# Antibody variants against an HNH domain-containing protein

Target, a bacterial HNH domain-containing protein: MSENSGLAIPKPQWKKKRKRHKQSILNTARGTCFLCARLHNDLREKYTEEHHIIFGSGQRDISEAEGLKVDLCLDHHRAGPEAVHNNQEMRELLCRIVQEEYEKSHTREEWMDISRKNYLE

Starting antibody Fv: VH: EVQLVQSGAEVKKPGASVKVSCKASGYRNKFYLIHWVRQAPGQGLEWIGYIFPGDGKTTYRRKFQGRVTMTADTSTSTVYMELSSLRSEDTAVYYCARSNLALYGGVYQYWGQGTLVTVSS VL: DVQVTQSPSSLSASVGDRVTITCRSSQSYPESLANLLLSWYLHKPGKAPQLLIYEASSRASGVPDRFSGSGSGTDFTLTISSLQPEDFATYYCQQFSDGSVTFGQGTKVEIK

The site centres on target residues A37 to L43, where a helix runs into a loop. Beside them lie a loop carrying N27 and A29 and a helical face carrying E89, M90, L93 and I97.

Antibody residues are marked VH or VL, and all others belong to the target. Numbering is sequential along each chain, not by an antibody scheme. All structures and binding changes come from a model's prediction of each interface, not from measurement. Each variant is built on and compared with the working design, the best one so far.

## CDR-L3 and the heavy-chain loops

What does VL G99->D do in CDR-L3?

Prediction: Computed binding goes down. The glycine's backbone hydrogen-bonds to the backbone of target N41, whereas the aspartate variant cannot be placed reliably on the target. The turn may need glycine's flexibility, or the new charge may sit poorly near target D42.

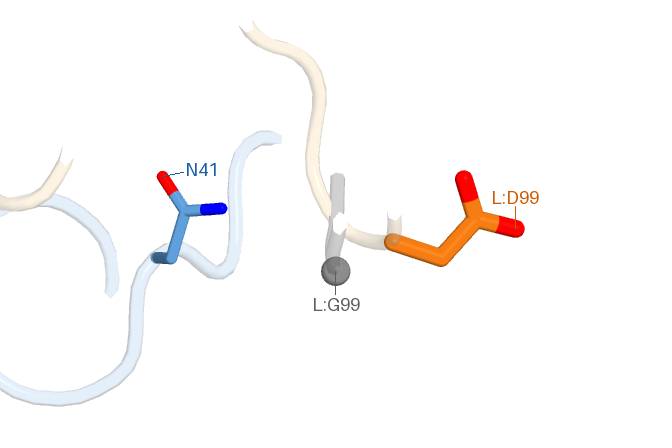
VL G99->D is shown by target N41, with the old residue gray, the new one orange and the target blue. In every panel, a dashed line is a polar contact in that particular model; the text goes by what most predictions agree on, which may be fewer bonds.

How does VH N100->S fare in CDR-H3?

Prediction: Computed binding holds steady, and the asparagine stays. It only grazes target E100, and serine finds no lasting partner. Neighbouring VH L101 also loses its packing against target R38 and L93, at no evident cost.

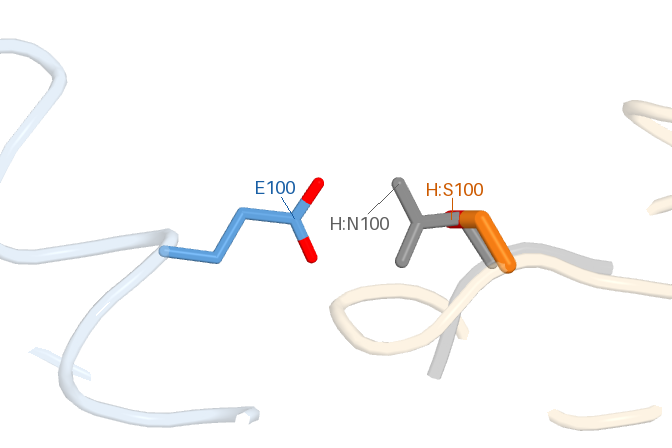
VH N100->S appears beside target E100.

Does adding a hydroxyl with VH F31->Y matter in CDR-H1?

Prediction: There is little change in computed binding, so phenylalanine remains. Both rings rest against target E89, M90 and L93, and tyrosine adds a hydrogen bond to E89. That bond may only repay the cost of taking both groups out of water.

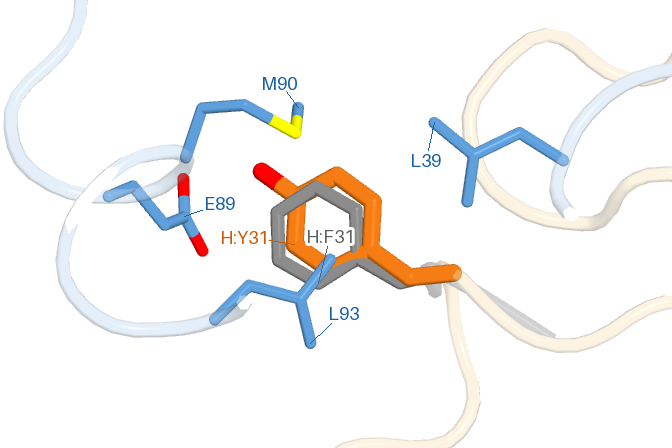
VH F31->Y is drawn with target L39, E89, M90 and L93.

What follows from VL S97->I in CDR-L3?

Prediction: Computed binding goes down sharply. Serine hydrogen-bonds through its backbone to target N41, and with isoleucine no dependable arrangement of the complex emerges. A bulky, branched side chain may push this backbone out of position.

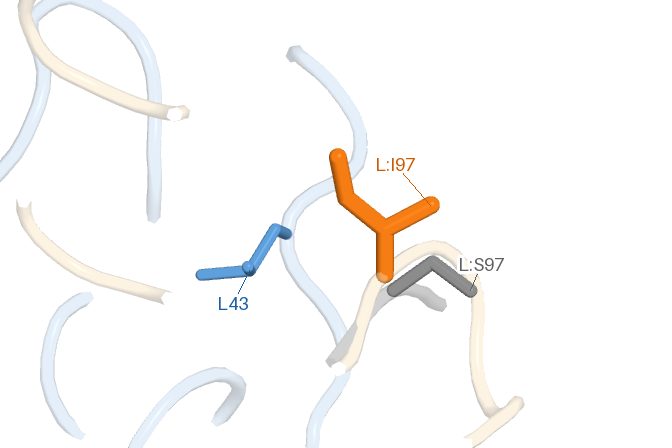
VL S97->I is shown near target L43.

## Around target A37 to H40

What happens with VH G105->Q in CDR-H3?

Prediction: The mutation sends computed binding far down. Glycine lies just within reach of target A37 and R38, while the glutamine variant's placement is uncertain. A long polar side chain plausibly fits badly so close to the helix.

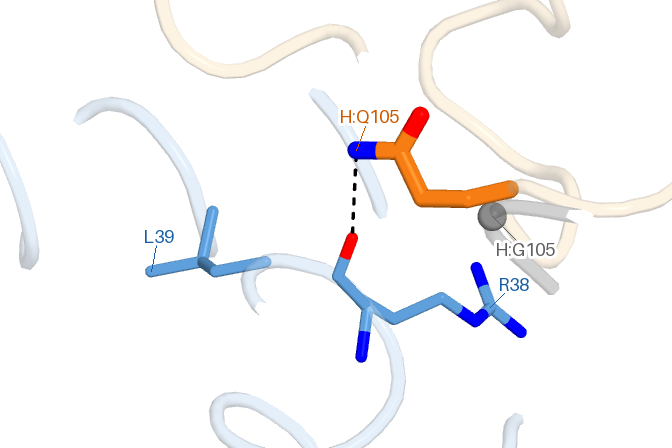
VH G105->Q appears with target R38 and L39.

How does the design respond to VH L33->Y in CDR-H1?

Prediction: Computed binding drops steeply. Leucine makes a hydrophobic contact with target L39, and tyrosine leaves the model unsure how the proteins meet. The space may be too tight for a larger ring with a polar tip.

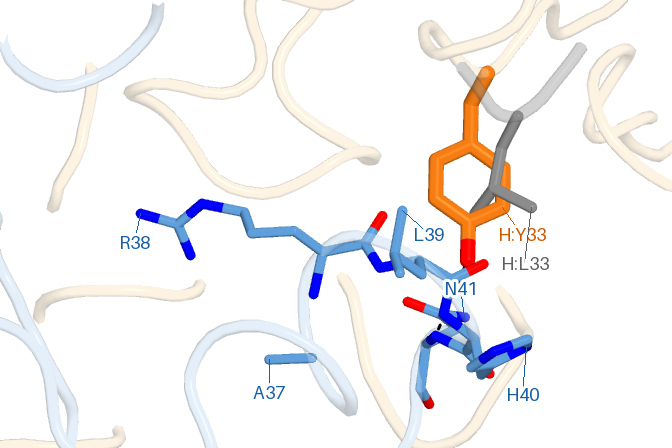
VH L33->Y is drawn with target A37 through N41.

What is the effect of VH Y104->K in CDR-H3?

Prediction: Computed binding goes down by a wide margin. Tyrosine lies against target A37, R38 and L43 and hydrogen-bonds to the backbone of A29. The lysine variant gives no trustworthy structure, but a positive charge would probably suit neither the nonpolar surface nor nearby R38.

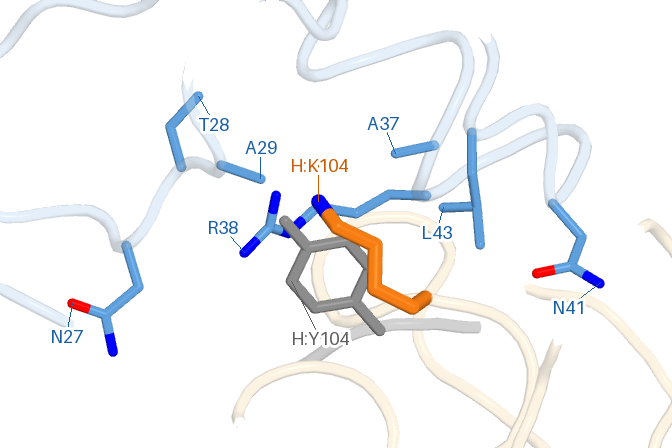
VH Y104->K is laid onto the earlier design's pose, among target residues including A29, A37, R38 and L43.

What does VH F52->Y do in CDR-H2?

Prediction: Computed binding goes up, and this variant becomes the working design. Tyrosine keeps the ring's packing against target L39 and H40, and also reaches E82 to touch it and form a hydrogen bond. The gain likely comes from adding a polar partner while preserving the existing fit.

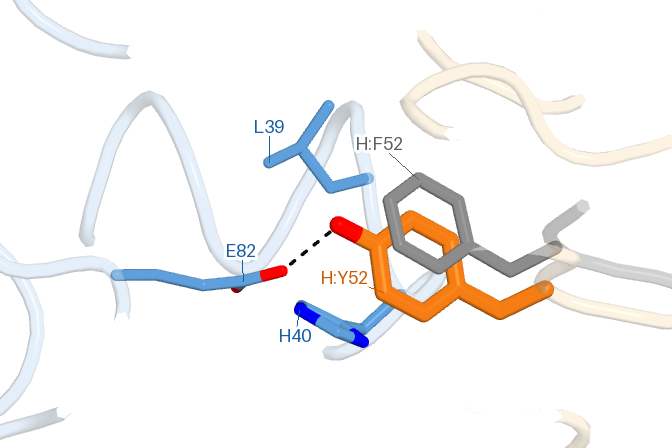
VH F52->Y is shown with target L39, H40 and E82.

## The CDR3 loops and the CDR-H1 edge

How does VL S100->Q fare in CDR-L3?

Prediction: Computed binding goes down, so serine stays. Either residue merely brushes target N41, and the contacts do not explain the loss.

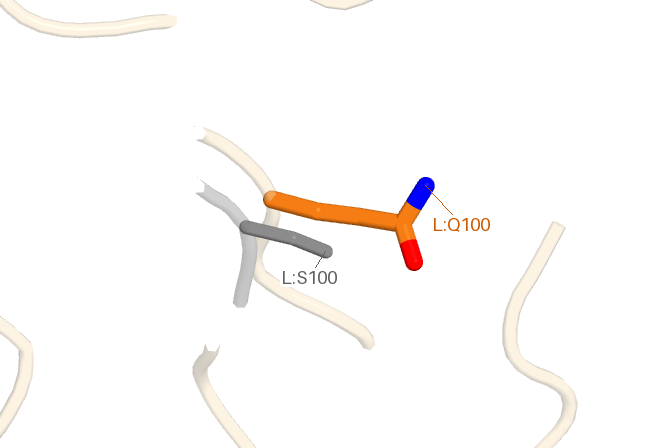
VL S100->Q is shown with no target residue close enough to draw.

Does VH L103->H make a difference in CDR-H3?

Prediction: Computed binding stays about level, and the mutation is not kept. Leucine and histidine each make only glancing contact with target R38, which suggests that this side chain contributes little.

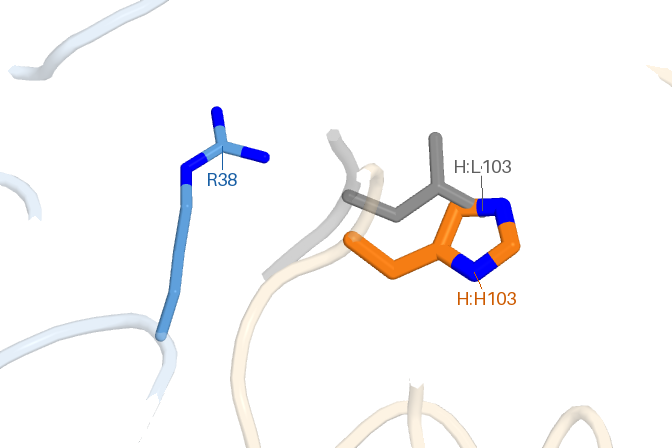
VH L103->H appears beside target R38.

What comes of VH L101->T in the same loop?

Prediction: Computed binding hardly moves, and leucine is retained. It nestles against target R38, L39, L93 and I97, with a backbone hydrogen bond to R38. The smaller threonine only skims I97 and E100, and VL F96 also loses its packing on target L43. The contacts leave unexplained why so much can go at no apparent cost.

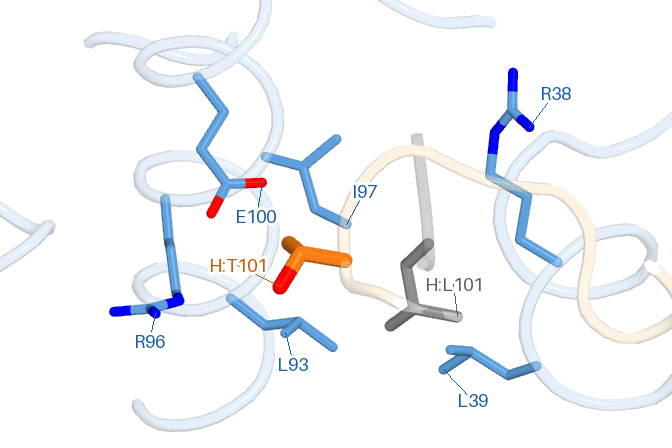
VH L101->T is drawn with target R38, L39, L93, R96, I97 and E100.

What happens with VH R28->Y in CDR-H1?

Prediction: The variant is about even in computed binding and is set aside. Arginine has no consistent partner here, whereas tyrosine lies against target E89, L93 and R96. Covering more of this largely charged patch seems to bring little.

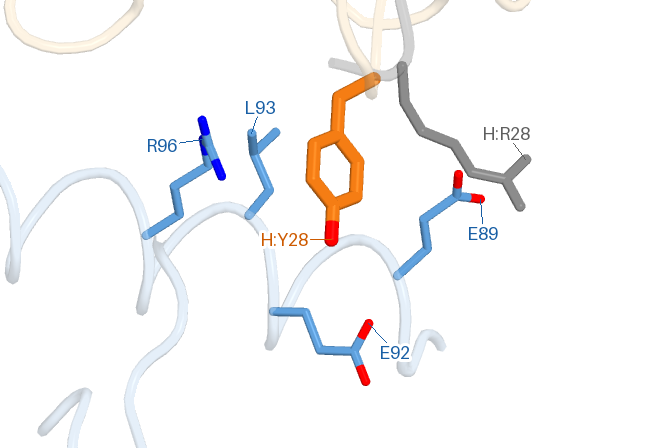
VH R28->Y is shown with target E89, E92, L93 and R96.

How does the design respond to VH Y104->I in CDR-H3?

Prediction: Computed binding is essentially unchanged, and tyrosine stays. Isoleucine gives up the hydrogen bond to target A29 and the packing on A37 and R38, making only light contact with R38 and L43. Meanwhile VH Y50 gains a hydrogen bond to target N41, which may compensate. Set beside the lysine variant, this suggests that an uncharged, largely nonpolar side chain matters more than the ring itself.

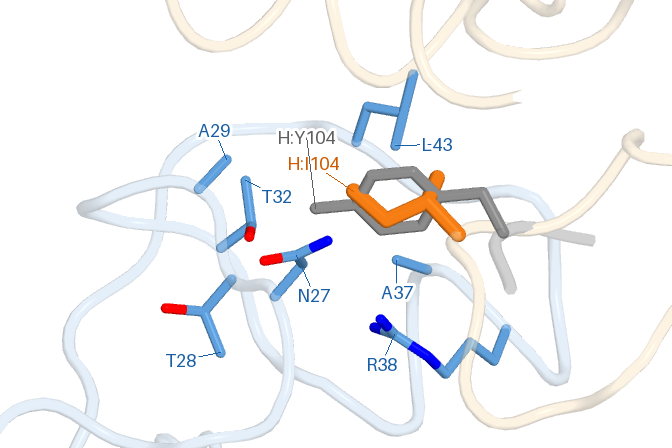
VH Y104->I appears among target residues including A29, A37, R38 and L43.

## Around target H40 and N41

What is the effect of VL F96->L in CDR-L3?

Prediction: Computed binding goes up, and the mutation joins the working design. Phenylalanine presses against target L43, which leucine scarcely reaches. Elsewhere, VL S100 gains a backbone hydrogen bond to target N41, and VH Y104 loses its bond to A29. The smaller side chain may let CDR-L3 settle more favorably around N41.

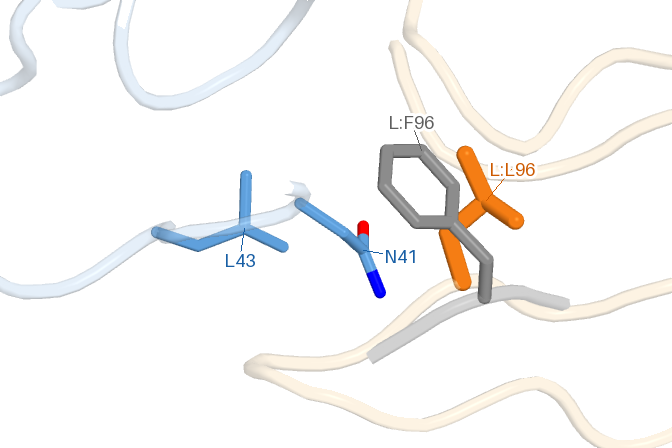
VL F96->L is drawn with target N41 and L43.

Does removing a charge with VH D55->N matter in CDR-H2?

Prediction: Computed binding is much the same, so aspartate remains. Neither residue keeps hold of the target. A salt bridge appears between VH R28 and target E89, without a clear benefit.

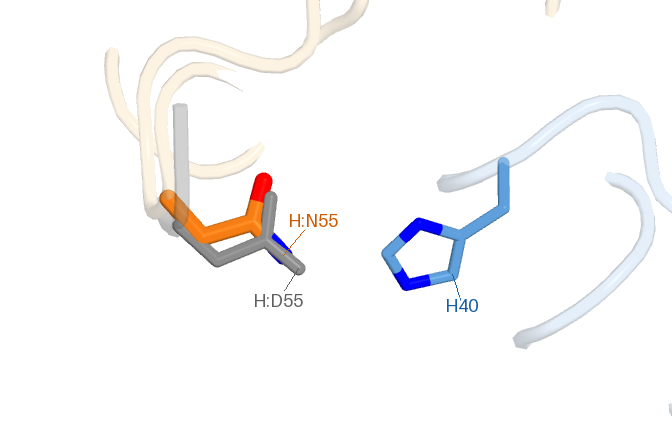
VH D55->N is shown with target H40.

What follows from VH G105->P in CDR-H3?

Prediction: This mutation takes computed binding up and is carried forward. Where glycine only grazes target A37 and R38, proline sits against A37 and N41. Its compact ring may fill the space and steady the loop in a way that the long, flexible glutamine cannot.

Other contacts shift too. VH Y50 trades a hydrogen bond to the backbone of target H40 for one to N41, the backbone of VH L103 bonds to R38, and VH R28 forms a salt bridge with E92. VL S100 loses its bond to N41, and VH Y52 stops packing against E82 but keeps its hydrogen bond.

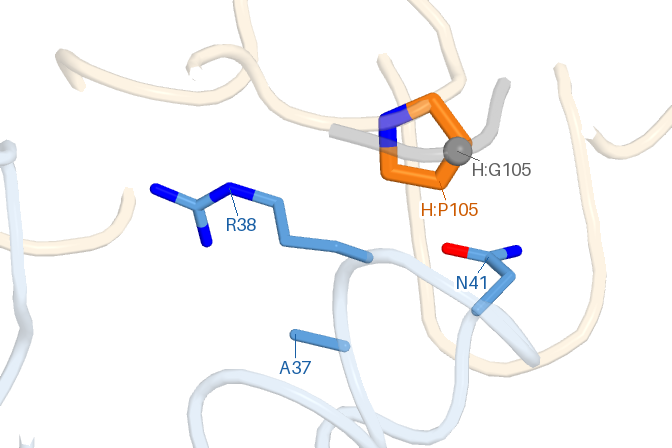
VH G105->P appears with target A37, R38 and N41.

## The whole interface

The best design combines VH F52->Y, VL F96->L and VH G105->P. Its computed binding is far above that of the start, and its interface is predicted with confidence.

Final sequence: VH: EVQLVQSGAEVKKPGASVKVSCKASGYRNKFYLIHWVRQAPGQGLEWIGYIYPGDGKTTYRRKFQGRVTMTADTSTSTVYMELSSLRSEDTAVYYCARSNLALYPGVYQYWGQGTLVTVSS VL: DVQVTQSPSSLSASVGDRVTITCRSSQSYPESLANLLLSWYLHKPGKAPQLLIYEASSRASGVPDRFSGSGSGTDFTLTISSLQPEDFATYYCQQLSDGSVTFGQGTKVEIK

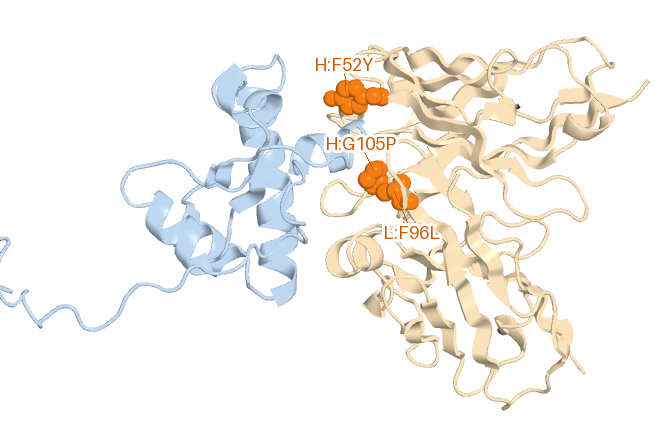
The final complex shows the target in pale blue, the antibody in pale orange and the side chains that differ from the start as orange spheres.

## What this target wants

The predictions favor a close fit around target A37 to L43, especially N41, which hydrogen-bonds to VH Y50 and the backbones of VL S97 and VL G99. Smaller residues are preferred along CDR-L3: leucine over phenylalanine at VL 96, serine at VL 97 and VL 100, and glycine at VL 99.

On the heavy chain, they favor leucine at VH 33 against target L39, tyrosine at VH 52 to span L39, H40 and E82, and proline at VH 105 against A37 and N41. VH 104 accepts tyrosine or isoleucine. Extra contacts from VH 28 or VH 31 to the helix carrying target E89 bring no clear predicted gain.

The changes to avoid, by these predictions, are added bulk at VH 33, VL 97 or VL 100, a long polar side chain at VH 105, lysine at VH 104 and aspartate at VL 99.